A binder for this site on the eukaryotic large ribosomal subunit protein bL17c had to meet a mixed chemistry, in which aliphatic side chains lay among acidic and basic ones across helices, strands and loops. An antibody Fv was varied against it, with swaps chosen by a script and each design compared with the baseline, the best design up to that point. All structures and outcomes described here were predicted by computation, and none was measured.

Target sequence: MIDNGGRFFAMKHGRKIHRLSRPADQRRALLRGLTTQLLKHGRIKTTRAKASAMRKYVDKMITLAKEGSLHKRRQALGFIYEKQIVHALFAEVPERYGDRNGGYTRIIRTLPRRGDNAPMAYIELV

Starting Fv: VH: QVQLVQSGAEVKKPGASVKVSCKASGYIFTDYFINWVRQAPRQGLEWMGMINPDSGRTRYAQKFKDRVTMTRDTSTSTVYMELSSLRSEDTAVYYCARPGGTLLMDHYLAYWGQGTLVTVSS VL: DIVMTQTPLSLSVTPGQPASISCRSSESDVDEDPSLFAYWYLHKPGQPPQLLIYLLSNRASGVPDRFSGSGSGTDFTLKISRVEAEDVGVYYCMQKLKYLSTFGGGTKVEIK

Numbering ran sequentially along each chain rather than by an antibody scheme. Binder residues are marked heavy or light, and unmarked residues belong to the target. In the starting model, the heavy CDR3 loop lay across H41, the helix from I85 to R96, and L125, with the other heavy loops and the light chain around it.

Design 1 combined heavy T102D, heavy H107I and light Y54F, and in predicted binding it was a large step backward from the baseline. Heavy T102 had hydrogen-bonded to the L125 backbone and light Y54 to H41, while heavy H107 only grazed E92. The variant could not be placed reliably, so its contacts offered no explanation.

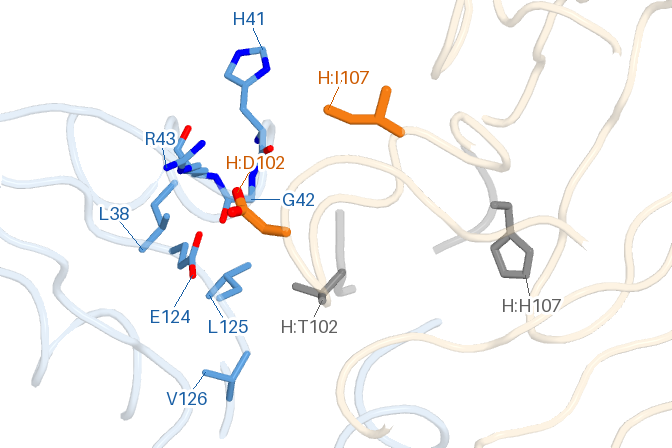
Heavy T102D and H107I are laid onto the earlier pose near G42, L125 and V126, with old side chains in gray, new ones in orange and target residues in blue. These views use one predicted model apiece and draw its polar contacts as dashes; the text counts only contacts that most of the models share.

After heavy T102F, heavy L103Q and light E32D in design 2, computed binding was far worse than that of the baseline. Heavy L103 had nestled among L89, V93, Y97 and L125, and light E32 had paired with R73. No dependable pose emerged, and the loss could not be assigned to any one swap.

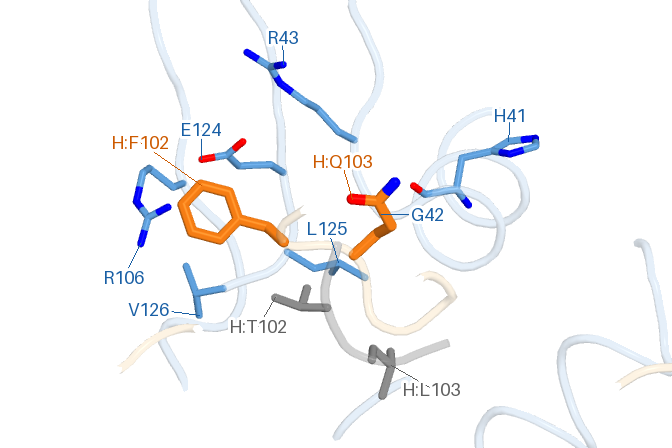
Heavy L103Q and T102F are laid onto the earlier pose beside target H41, G42 and L125.

In design 3, with heavy D31A, light Y54T and light Y99H, modelled recognition of the target was much poorer. The original side chains had supplied a salt bridge to R106, a hydrogen bond to H41 and contact with E92 and E95, respectively. Alanine could not keep that salt bridge, but the new pose was too uncertain to interpret further.

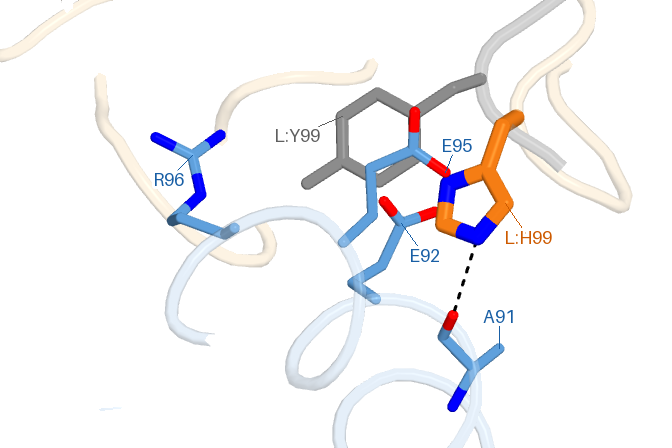
Light Y99H is shown with target A91, E92, E95 and R96.

Design 4, the heavy M105L variant, was expected to bind more strongly than the baseline. Leucine rested against H41 as methionine had, while heavy F33 gained contact with E95, light E32 with A91 and light L36 with A88. The branched, less flexible side chain may have helped the surrounding loops settle. This design became the baseline.

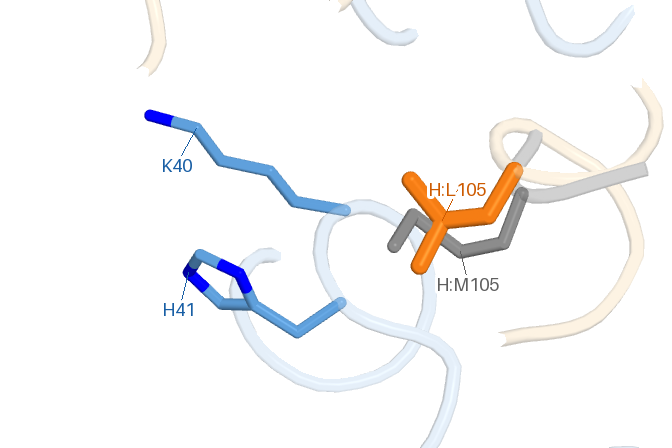
Heavy M105L is shown beside target K40 and H41.

In terms of predicted binding, heavy T102L in design 5 was a major setback. Leucine still touched L125 but lost the hydrogen bond to its backbone and the contact with R96, and several light-chain contacts shifted. Since the swap came alone, it suggested that extra hydrophobic bulk was a poor substitute for a compact hydroxyl-bearing residue here.

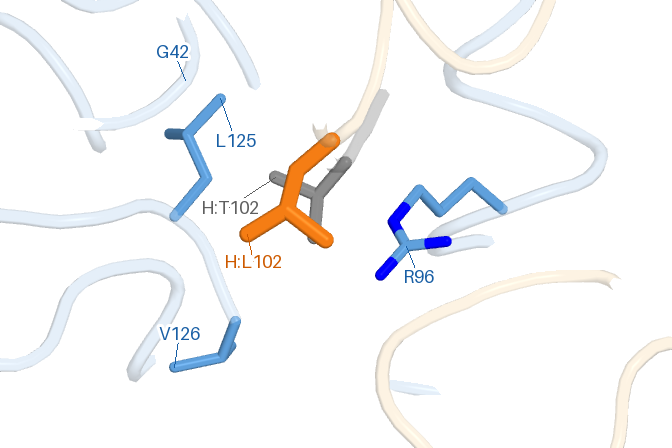
Heavy T102L is shown among target G42, R96, L125 and V126.

With heavy L103S, heavy L104V and light L97R in design 6, computed binding was better than that of the baseline. Heavy S103 gave up the leucine's broad hydrophobic seat, lying instead against K40 and H41 and hydrogen-bonding to the K40 backbone. Heavy V104 kept the contact with A88, reached L39 and L89, and formed a main-chain hydrogen bond with L39. Heavy T102 gained a bond to the G42 backbone, and heavy L105 moved from H41 to I85.

Light residue 97 made no lasting contact in either form, so the reseated heavy loop was the likelier cause, although no swap was isolated. All three were carried into the new baseline.

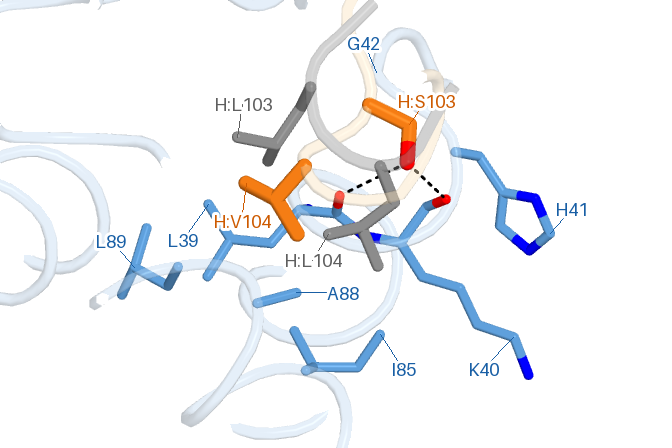
Heavy L103S and L104V are shown with target L39, K40, H41, A88 and L89, the old binder laid onto the new pose.

In design 7, carrying heavy D31A and light K96H, predicted recognition was far poorer. Heavy D31 had formed a salt bridge with R106 and touched V126, whereas alanine merely brushed R96 and V126. Light residue 96 stayed at the fringe of E92. The lost ion pair plausibly outweighed any relief from removing an acid near E124, though the swaps were not separated.

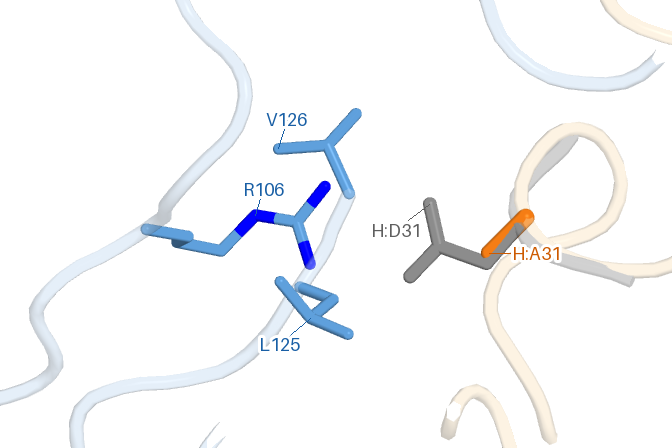
Heavy D31A is shown with target R106, L125 and V126.

Design 8, the heavy S103A variant, was expected to bind much more weakly than the baseline. Alanine stayed against H41 but lost both the contact with K40 and the hydrogen bond to its backbone. Because only a hydroxyl had been removed, small size alone seemed insufficient at this position.

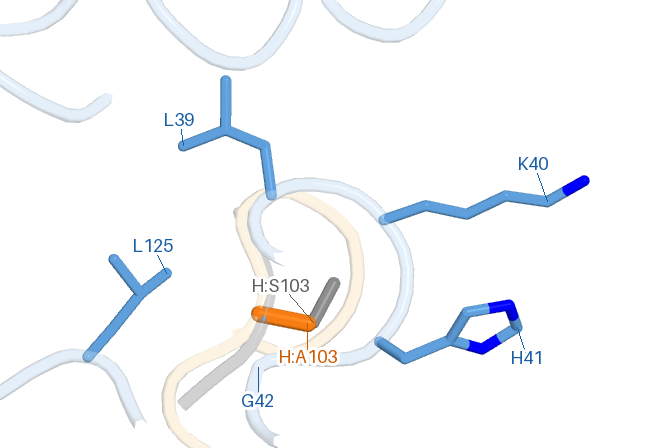
Heavy S103A is shown near target L39, K40, H41 and G42.

For modelled binding, heavy S103L, L105M and D106P in design 9 were a large step backward. Heavy L103 left K40 for E92, R96 and L125, heavy M105 lost hold of I85, and heavy P106 was as peripheral as the aspartate had been. Heavy T102 also lost its bonds to G42 and L125, suggesting that the loop's polar anchoring had come undone.

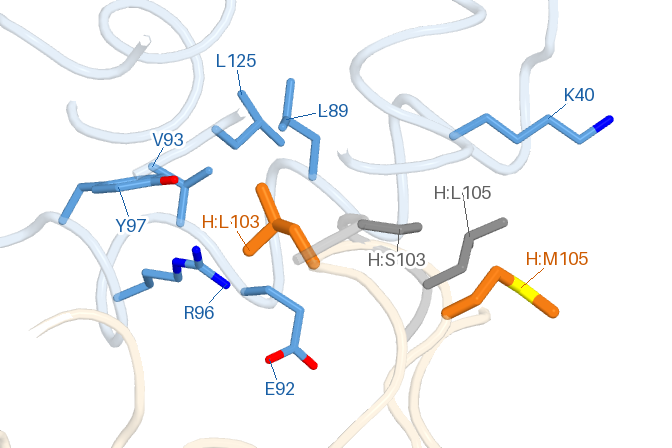
Heavy S103L and L105M are shown with target K40, E92, R96 and L125.

Predicted binding after heavy F33M, S103L and V104L in design 10 was far worse than that of the baseline. The restored leucines returned to their starting contacts along the helix, and heavy D106 again paired with R96, but the bonds to the L39, K40 and G42 backbone disappeared. Heavy M33 retained R96 and lost E95. Broader hydrophobic contact apparently did not repay these combined losses.

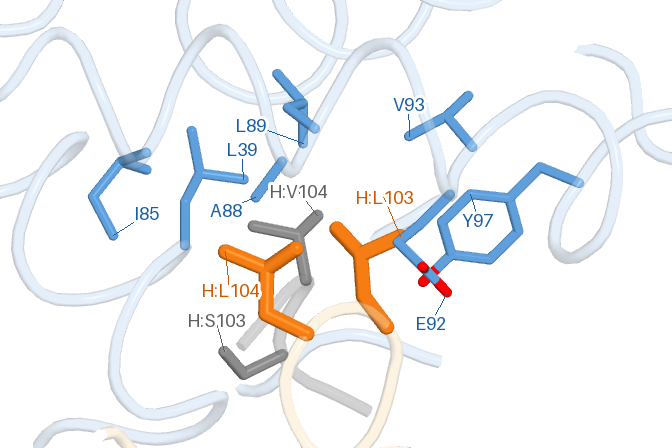
Heavy S103L and V104L are shown with target L39, I85, L89, E92 and Y97, the old binder laid onto the new pose.

In design 11, with heavy R57S, light F37Y and light R97E, computed recognition was much poorer. Heavy S57 replaced a salt bridge to D99 with a hydrogen bond, and heavy R59 lost its pairing with E95. Light Y37 newly reached R73 and A91, while light E97 remained out of steady contact. The weakened charge pairing of heavy CDR2 was a plausible cause, but it was not tested alone.

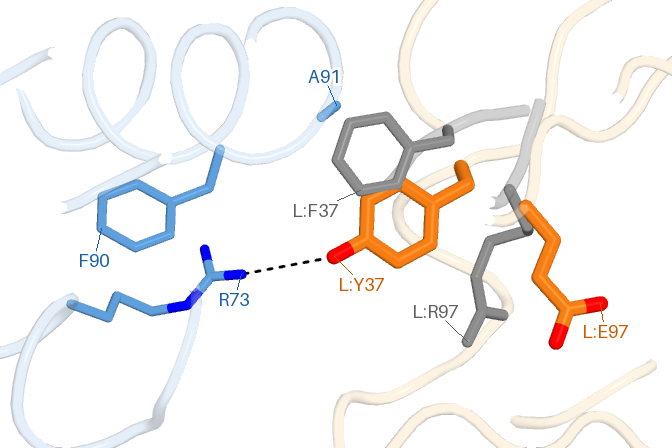
Light F37Y and R97E are shown with target R73, F90 and A91, the old binder laid onto the new pose.

Design 12, the heavy V104P variant, was expected to bind about on par with the baseline. Proline, having no amide hydrogen, gave up the main-chain bond to L39 but preserved the nonpolar contacts with L39, A88 and L89. Heavy T102 lost its G42 bond and met R96, while heavy H107 gained a hydrogen bond to E92. The lost bonds were presumably either dispensable or compensated, and valine was retained.

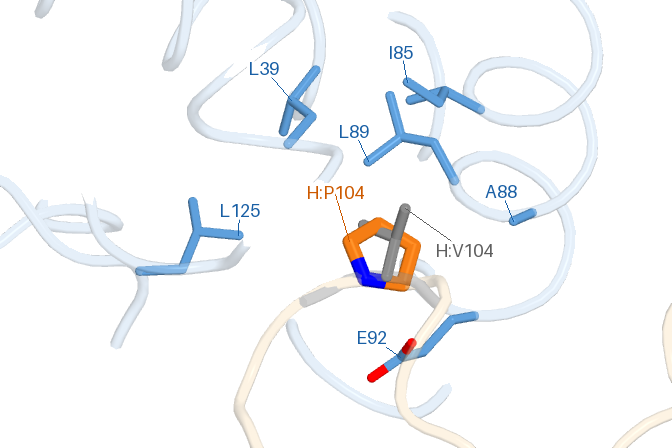
Heavy V104P is shown among target L39, I85, A88 and L89.

In terms of predicted binding, heavy H107T and Y108R in design 13 were an improvement over the baseline. The histidine had only skimmed E92, and neither the tyrosine nor the new residues held a stable contact. Heavy D106 came against E92, bringing like charges together, so the contacts did not explain the gain. Both swaps entered the baseline.

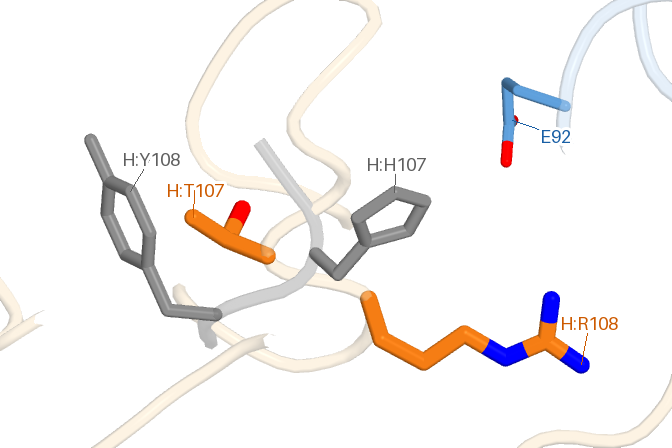
Heavy H107T and Y108R are shown with target E92.

After heavy S103D in design 14, modelled binding was far worse than that of the baseline. Aspartate kept the H41 contact and a main-chain bond to R96 but lost the bond to the K40 backbone, and a new salt bridge from heavy R108 to E92 did not make up the difference. Like alanine and leucine, a charged aspartate offered no side-chain hydrogen-bond donor, which may have been their shared defect.

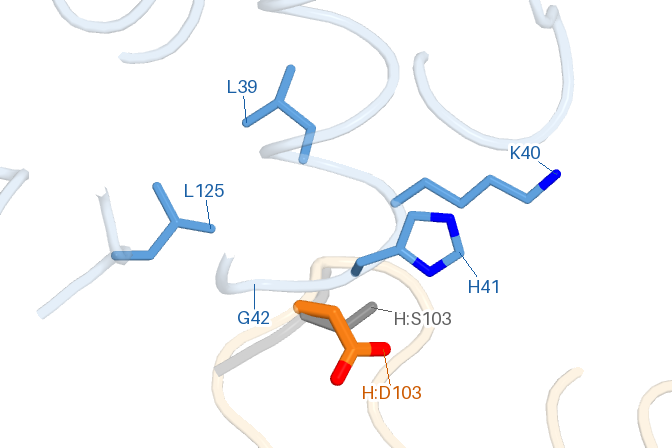
Heavy S103D is shown near target K40, H41, G42 and L125.

In design 15, with heavy R57Y, R59T and T102S, predicted recognition was much poorer. Replacing the arginines removed the salt bridges to D99 and E95. Heavy S102 kept its main-chain bond to R96 but, despite its hydroxyl, no longer bonded to G42 or L125. Threonine's methyl group may have oriented that hydroxyl, although this effect could not be separated from the lost charges.

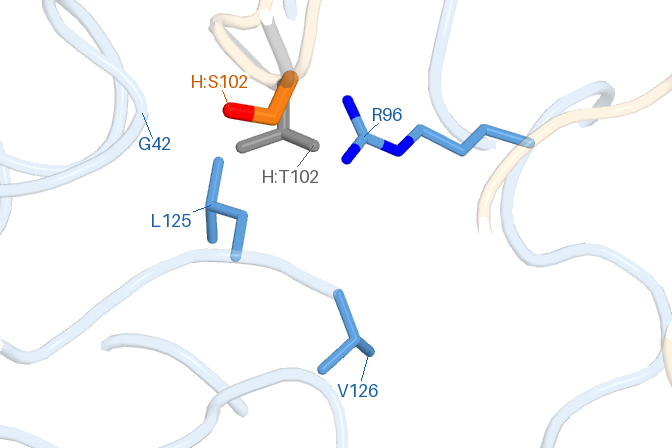
Heavy T102S is shown among target G42, R96, L125 and V126.

Design 13 was the best overall and was predicted, with a confidently modelled interface, to bind far better than the starting Fv. It carried heavy L103S, L104V, M105L, H107T and Y108R together with light L97R.

Final Fv: VH: QVQLVQSGAEVKKPGASVKVSCKASGYIFTDYFINWVRQAPRQGLEWMGMINPDSGRTRYAQKFKDRVTMTRDTSTSTVYMELSSLRSEDTAVYYCARPGGTSVLDTRLAYWGQGTLVTVSS VL: DIVMTQTPLSLSVTPGQPASISCRSSESDVDEDPSLFAYWYLHKPGQPPQLLIYLLSNRASGVPDRFSGSGSGTDFTLKISRVEAEDVGVYYCMQKRKYLSTFGGGTKVEIK

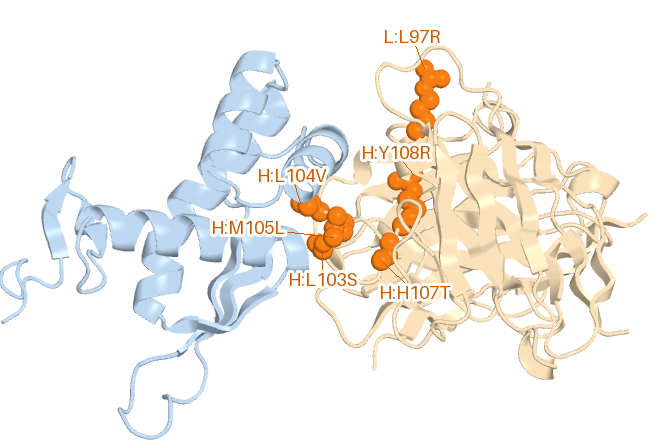
The final complex is shown with the target in pale blue, the binder in pale orange and side chains that differ from the start as orange spheres.

Taken together, the predictions favored a heavy CDR3 that met the target's exposed backbone with small hydroxyl side chains: threonine at heavy 102 for L125, and serine at heavy 103 for K40. Beside them they favored a compact nonpolar residue, valine or proline, at heavy 104 against L39, A88 and L89, and leucine over methionine at heavy 105. Heavy T107 and R108 were preferred as a pair, for reasons that remained unclear.

Around this core, the favored design matched charges, with heavy D31 facing R106, heavy R57 facing D99 and heavy R59 facing E95, although these were altered only in combined swaps. Its model also paired heavy D54 with R100 and light K96 with E92, and set the ring of heavy F33 against E95 and R96. The predictions argued against replacing heavy T102, removing the hydroxyl at heavy 103 even in exchange for wider hydrophobic contact, and stripping the heavy chain of its flanking salt bridges.